The target is a SpoU-type tRNA/rRNA methyltransferase domain-containing protein from Lentisphaerota.

Target sequence: MQEGDRTTPVSSAVLPVVVVLDSLRSAFNVGNIFRLAEATRVERIVTCGCTATPPHPKLAKTARGCDASVPCRHVDTAAVALDELHQQGYAVYGVETAATAEVIWKAAWRLPAAIVFGNEALGISHEALARCDGFVRLPCFGTKNSINVGNCAAVVLYQVLGQWLAGREV

Starting minibinder: MPLAVRKLLAAAEEMEGEPLAEQRRGFLRVAERHEREARAGSGREARDFLNWAQVLRAKVPEMSDEELRAFADGLREWLARVRRAQ

The predicted pose of the binder on its target:
């Protein structure tokens, strides 16, 4: 048992992260990300473009009620959403599969942050790309060059949560 | 704002008004310069340069003219917002 459960839960604190879902194809993946957002207590989810948005029957199948508890707003394009977030002081990070020497656990997040997950096939829209302060990548050492966006979100969100919790302990 | 972004935004401004074919080549030259900055430095700043260079090399050649215009205009809009805040 680590920190938090000894008498100092993280229960009321909100992770200063907004998750931006840029045109995800799969309502299944969106529902899984709602579960992750609830577990990590991100501020909210912003869905853009064709991304399934609550209420949505297929999304609800994997969200397990988290689609009712996590604040969510739909915006027509990621560009509009990210411009608003920049104006509110968020650093914008794209999650990309492009090869780099750097791995996710070396990411030094500026918070508050907006974290953009893109289309399963196409990645982040070109307009969203033009709003990114930086990028985070999960290295893929096997024969595949990417993993499911929901699994990617799990690694990314828990990594930023870990950084944030470590900063609060000091 | 990372230095890699500031230099990218400045380059996008300098290319404004050029034909899109020239802007495409310009962004690939930015990627090349960013790679040199990454090799010459270390730490977080070098990583920022490398990350953006790799994104430019992966994305810019595959963009249609319309997509490239949206990307370049987006960068210029970002620069304009930054200047208004100063």
């Amino acid at each position: 048992m680590q920190e938090g459960d000894r008498t100092t839960p993280v229960s009321s604190a909100v992770l200063p992260v907004v998750v931006v879902l840029d045109s995800l194809r799969s309502a299944f993946n969106v529902g899984n990300i709602f579960r992750l957002a609830e577990a990590t207590r991100v501020e909210r989810i912003v869905t853009c473009g064709c991304t399934a948005t609550p209420p949505h029957p297929k999304l609800a199948k994997t969200a397990r009620g988290c689609d009712a508890s996590v604040p969510c707003r739909h915006v027509d394009t990621a560009a509009v959403a990210l411009d608003e977030l920049h104006q509110q002081g968020y650093a914008v990070y794209g999650v990309e599969t492009a090869a780099t020497a750097e791995v996710i656990w070396k990411a030094a997040w500026r918070l508050p942050a907006a974290i953009v997950f893109g289309n399963e096939a196409l990645g982040i829209s070109h307009e969203a790309l033009a709003r990114c302060d930086g990028f985070v990548r999960l290295p893929c050492f096997g024969t595949k060059n990417s993993i499911n966006v929901g699994n990617c979100a799990a690694v990314v969100l828990y990594q930023v949560l870990g950084q944030w919790l470590a900063g609060r302990e000091v | 704002m990372p230095l890699a972004v500031r230099k990218l935004l400045a380059a996008a401004e300098e290319m404004e008004g050029e034909p899109l074919a020239e802007q495409r080549r310009g962004f690939l030259r930015v990627a090349e310069r960013h790679e040199r900055e990454a090799r010459a430095g270390s730490g977080r700043e070098a990583r920022d340069f490398l990350n953006w260079a790799q994104v430019l090399r992966a994305k810019v050649p595959e963009m249609s003219d319309e997509e490239l215009r949206a990307f370049a205009d987006g960068l210029r809009e970002w620069l304009a917002r930054v200047r208004r805040a100063q």

All structures and binding outcomes described here were predicted by computation, not measured.

## Candidate 1: K59E

Lys59, on binder helix 3, formed a salt bridge with target Glu96 and lay against Leu129. Against the starting design, the K59E variant lost heavily on predicted affinity. It had no reliable docked position, plausibly because the charge reversal turned attraction to Glu96 into repulsion. The start remained the working design.

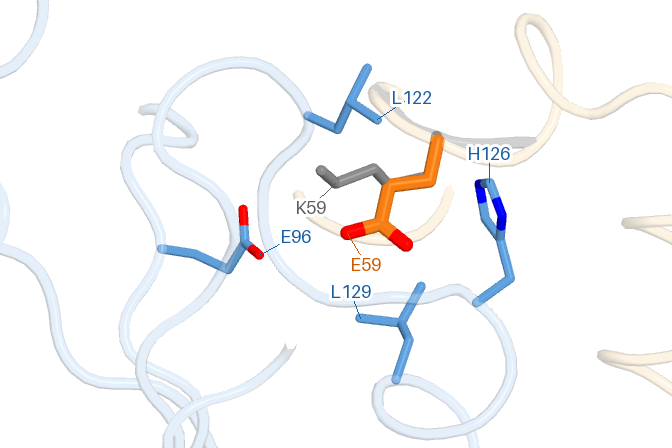
K59E overlaid on the earlier pose, with the old side chain gray, the new one orange, and target Glu96, His126 and Leu129 blue. Here and below, any dashes link polar atoms that lie close in one sampled model; only those that persist from model to model count as bonds in the text.

## Candidate 2: E67Y/E77N

On binder helix 4, Glu67 rested against target His126, and Glu77 paired with target Arg131. In a phrase, the prediction for E67Y/E77N was much worse. No dependable complex emerged. Losing the salt bridge may have been responsible, though the bulky tyrosine could also have contributed.

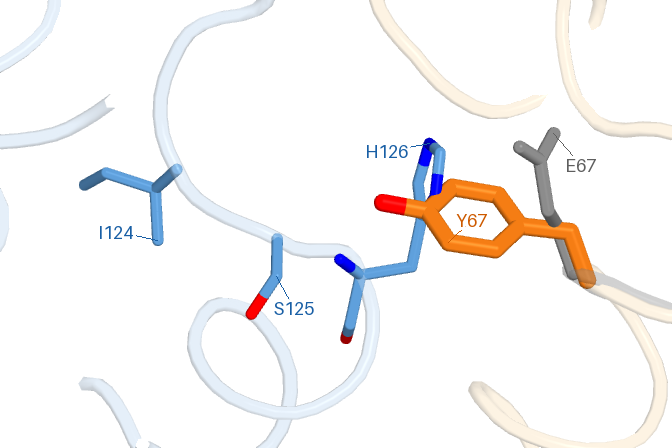
E67Y overlaid on the earlier pose, beside target Ile124, Ser125 and His126.

## Candidate 3: G74Y

Binder Gly74, on helix 4, only grazed target Ala130 and Arg131. G74Y sent predicted binding sharply down from the working design. The binder could not be placed with confidence, and I suspect the helix ran too close to the target here to admit a ring.

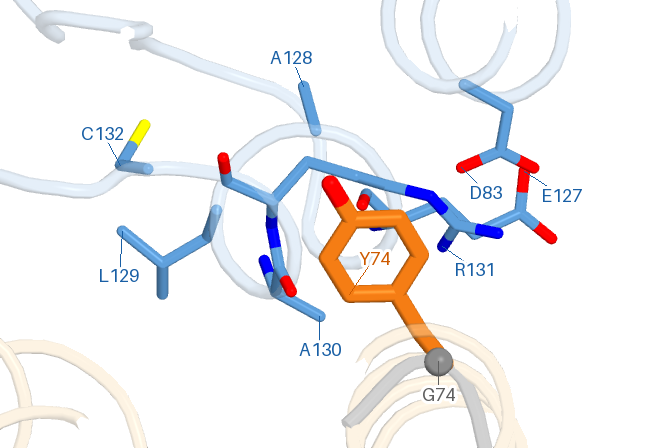
G74Y superimposed on the earlier pose, near target Glu127, Ala130 and Arg131.

## Candidate 4: R44H/L75I

Binder Arg44 hydrogen-bonded to the backbone of target Ala108 and touched the like-charged Arg110, while binder Leu75 sat on target Ala130. With R44H/L75I, modelled binding came out far weaker than for the working design. Ile75 still met Ala130, but His44 merely brushed Arg110. The lost backbone bond seems the likelier cause, although neither mutation was tested alone.

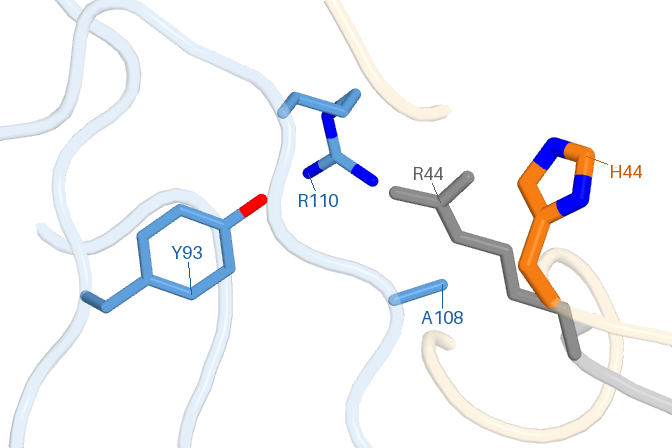
R44H with target Tyr93, Ala108 and Arg110.

## Candidate 5: L75R/R81V

Binder Leu75 covered target Ala130, and binder Arg81 made a salt bridge with target Asp83. Carrying L75R/R81V, the binder was predicted to underperform the working design badly. Its placement was uncertain. Putting a charge into a nonpolar contact and removing an ion pair could each have been costly.

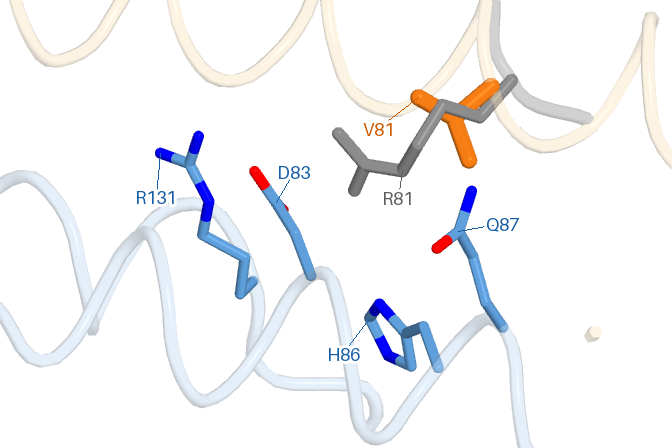
R81V overlaid on the earlier pose, near target Asp83, His86 and Arg131.

## Candidate 6: N51Q/W52H

Binder Asn51 and Trp52 both leaned on target Phe135, and the tryptophan also reached Cys132. Against the working design, N51Q/W52H lost on predicted affinity. Gln51 and His52 hydrogen-bonded to the target backbone at Phe135 and Asp133 respectively, but binder Arg44 and Val55 lost their packing against target Ala108 and Leu129. The new bonds apparently did not repay a looser fit.

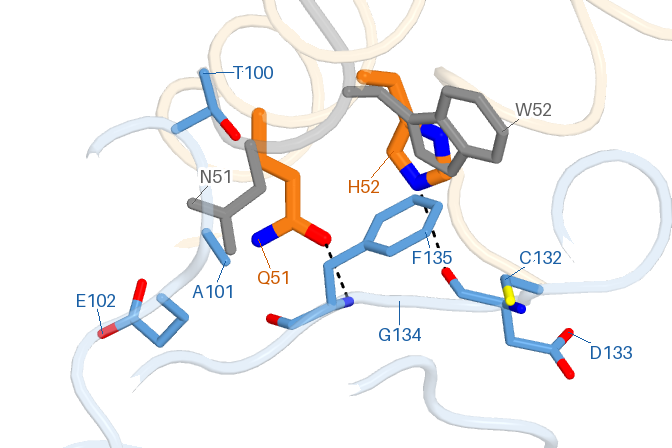
N51Q/W52H with target Cys132, Asp133 and Phe135.

## Candidate 7: V55F

Val55, on binder helix 3, touched target Leu129 and Phe135. In a word, the prediction for V55F was better. Phe55 kept both partners, and its larger ring probably filled this hydrophobic patch more fully, even though binder Trp52 drew away from target Cys132, and binder Lys59 from Leu129. This variant became the working design.

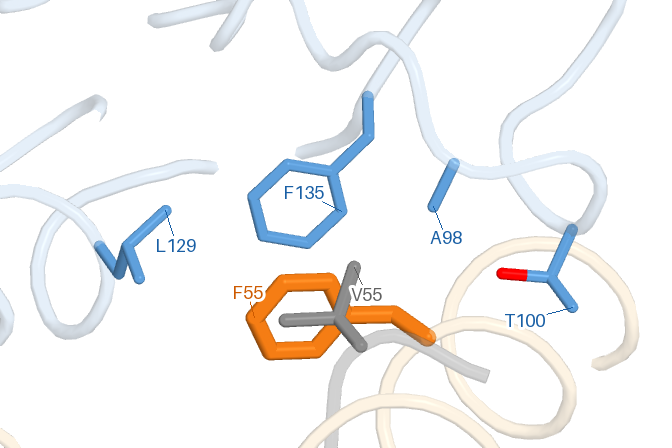
V55F with target Ala98, Thr100, Leu129 and Phe135.

## Candidate 8: L75F

Binder Leu75 lay against the small side chain of target Ala130. L75F put computed binding far below that of the working design. No convincing arrangement was found. An alanine offers little surface to a ring, and phenylalanine may simply have been too large for the space.

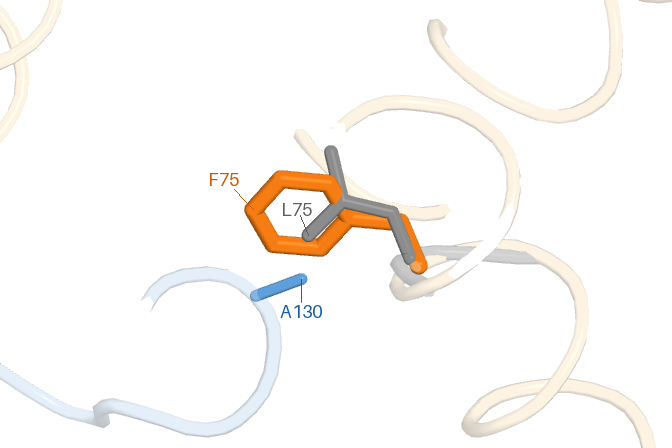
L75F superimposed on the earlier pose, beside target Ala130.

## Candidate 9: Q54R/K59T

Binder Gln54 had no consistent partner, whereas Lys59 still paired with target Glu96. With Q54R/K59T, predicted binding came out much weaker than for the working design. The docking was unreliable, as with K59E. Both candidates removed the same salt bridge, which points to the lysine without clearing Arg54.

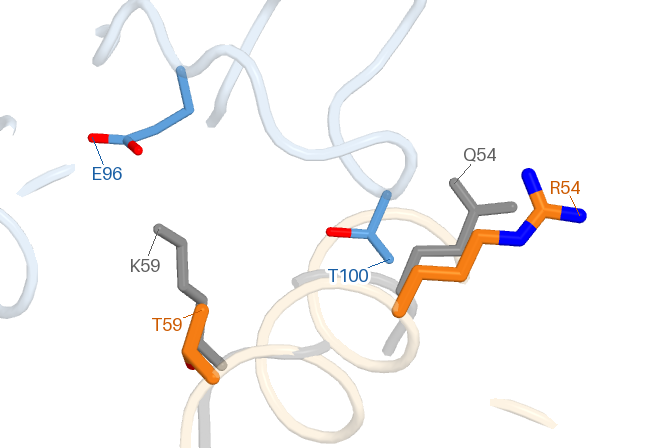
Q54R/K59T with target Glu96 and Thr100.

## Candidate 10: F71Y/R81T

Binder Phe71 pressed against target Leu129 and Ala130, and binder Arg81 paired with target Asp83. The binder carrying F71Y/R81T fell far short of the working design in modelled binding.

Tyr71 kept the same neighbours, and Thr81 touched Asp83 without a salt bridge. Binder Trp52 gained packing against target Asp133 and binder Trp78 a hydrogen bond to target His86, while binder Asn51 stopped packing against target Phe135. The missing ion pair is a plausible cause, as is a hydroxyl in a nonpolar spot.

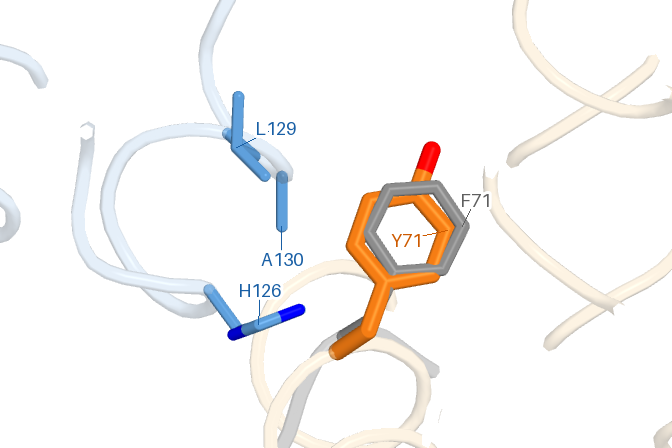
F71Y with target His126, Leu129 and Ala130.

## Candidate 11: V5M/R81N

Val5, on binder helix 1, touched target Asp133, and binder Arg81 bridged to target Asp83. Against the working design, V5M/R81N lost by a wide margin on predicted affinity.

Asn81 hydrogen-bonded to Asp83, and the backbone of binder Gly74 to target Arg131. However, Met5 only skimmed target Ala130 and Cys132, binder Pro2 and Trp78 left Asp133, and Trp78 also left Cys132. This edge of the interface seems to have shifted, through either mutation or both.

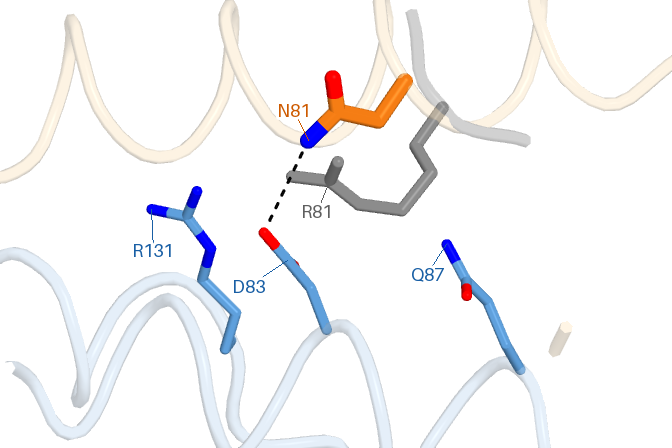
R81N with target Asp83, Gln87 and Arg131.

## Candidate 12: A70G/E77W

Binder Ala70 sat against target Glu127, and binder Glu77 paired with target Arg131. Put briefly, the computed verdict on A70G/E77W was far worse. There was no trustworthy complex to inspect. Glycine may have loosened the helix, and tryptophan could not have supplied the lost negative charge.

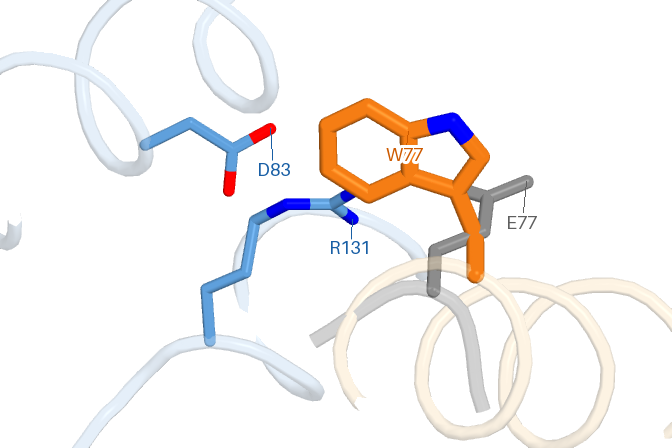
E77W with target Asp83 and Arg131.

## Candidate 13: G74R

This mutation put a long, flexible side chain on binder Gly74, which lightly touched target Ala130 and Arg131. G74R took expected binding steeply down from the working design. The binder found no settled position, probably through crowding, perhaps compounded by repulsion from Arg131.

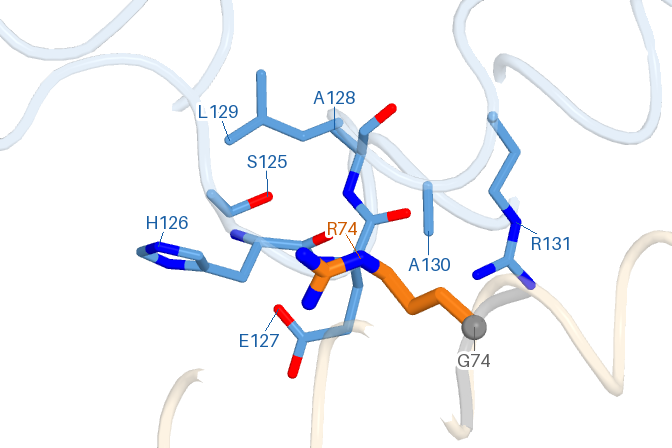
G74R overlaid on the earlier pose, near target Glu127, Ala130 and Arg131.

## Candidate 14: G74N

Here a smaller, neutral residue replaced binder Gly74 beside target Ala130 and Arg131. With G74N, predicted binding came out far weaker than for the working design. Placement was again doubtful. Since aromatic, charged and small polar replacements fared alike, lack of room is the simplest reading.

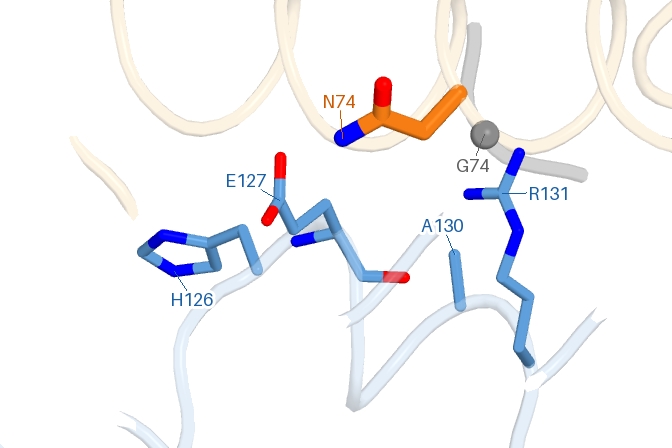
G74N with target His126, Glu127, Ala130 and Arg131.

## Candidate 15: W52L/A70T

In the working design, Trp52 hydrogen-bonded to the backbone of target Asp133 and lay on Phe135, while binder Ala70 met target Glu127. The binder carrying W52L/A70T was predicted to underperform that design severely. No clear binding mode appeared. Leucine lacks the indole's hydrogen-bond donor, and branched threonine suits helices less than alanine, so either could have hurt.

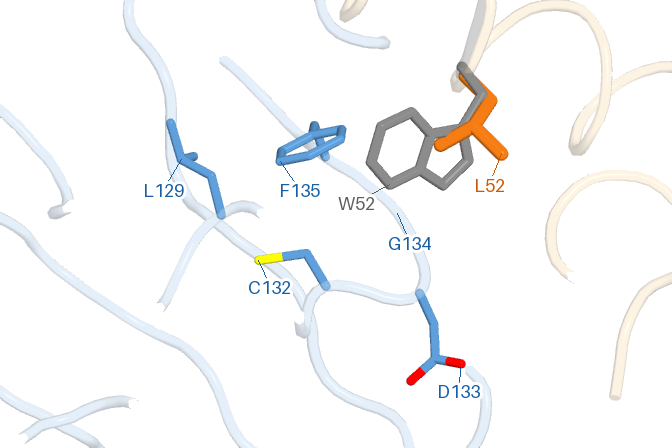
W52L superimposed on the earlier pose, near target Cys132, Asp133 and Phe135.

## Candidate 16: E67Q/W78R

Binder Glu67 touched target His126, and binder Trp78 spread across target His86 and the stretch from Ala130 to Asp133. Against the working design, E67Q/W78R won on predicted affinity.

Gln67 stayed on His126. Arg78 lay along target Arg131, hydrogen-bonded to the backbone of Ala130, Arg131 and Cys132, and formed a salt bridge with Asp133. A target helix ends here, and such ends expose carbonyls that suit a positive guanidinium group. That probably explains the gain, although Gln67 may share the credit. Both mutations joined V55F in the working design.

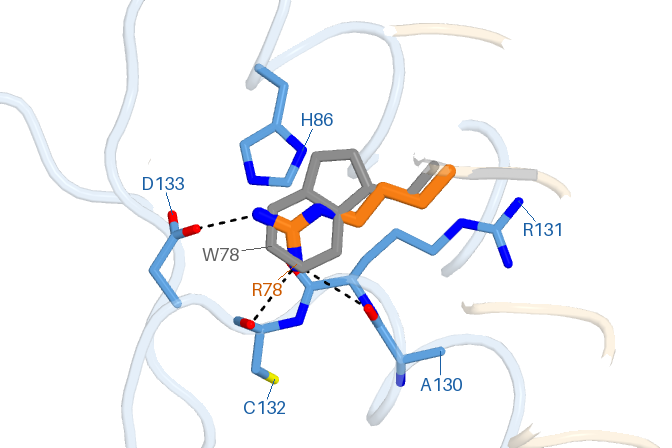
W78R with target His86, Ala130, Arg131, Cys132 and Asp133.

## Candidate 17: G74Y/R78Q

Binder Gly74 grazed target Ala130 and Arg131, while binder Arg78 held the adjoining target backbone and Asp133. In short, the prediction for G74Y/R78Q was much worse than for the working design. The complex was poorly defined. G74Y had already been damaging alone, so the cost of losing the arginine could not be separated out.

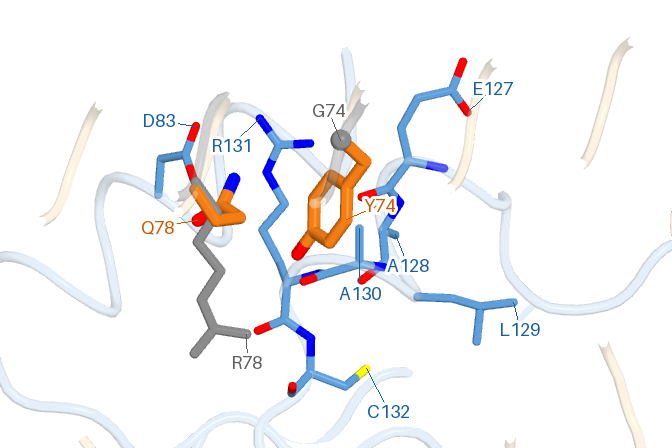
G74Y/R78Q overlaid on the earlier pose, near target Ala130, Arg131 and Cys132.

## The final design and the target's preferences

The best design was candidate 16, carrying V55F/E67Q/W78R. It was predicted to bind far better than the start, with a confidently modelled interface.

Final sequence: MPLAVRKLLAAAEEMEGEPLAEQRRGFLRVAERHEREARAGSGREARDFLNWAQFLRAKVPEMSDEQLRAFADGLRERLARVRRAQ

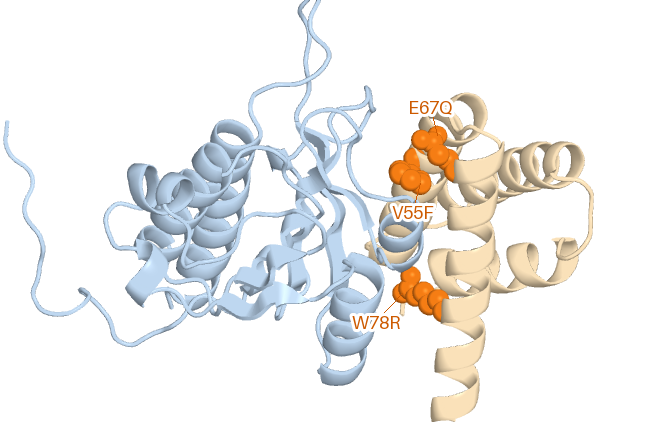
The whole final complex, with the target pale blue, the binder pale orange and the V55F/E67Q/W78R side chains as orange spheres.

The predictions favor a hydrophobic centre over target Leu129, Ala130 and Phe135, supplied by binder Trp52, Phe55, Phe71 and Leu75. The aromatic ring at position 55 was the only gain traced to a single mutation.

Around that centre they favor complementary charges: binder Lys59 with target Glu96, Glu77 with Arg131, Arg78 with Asp133, and Arg81 with Asp83. Binder Asp48 also paired with target Arg110 in the final model, but was never varied. Exposed target backbone appears to want hydrogen-bonding side chains, here binder Arg44, Asn51, Trp52 and Arg78.

The predictions argue for keeping glycine at binder position 74, avoiding a ring at 75 and avoiding a negative charge at 59. Every candidate that gave up a salt bridge fared far worse, although most carried a second mutation, so those pairs look worth preserving.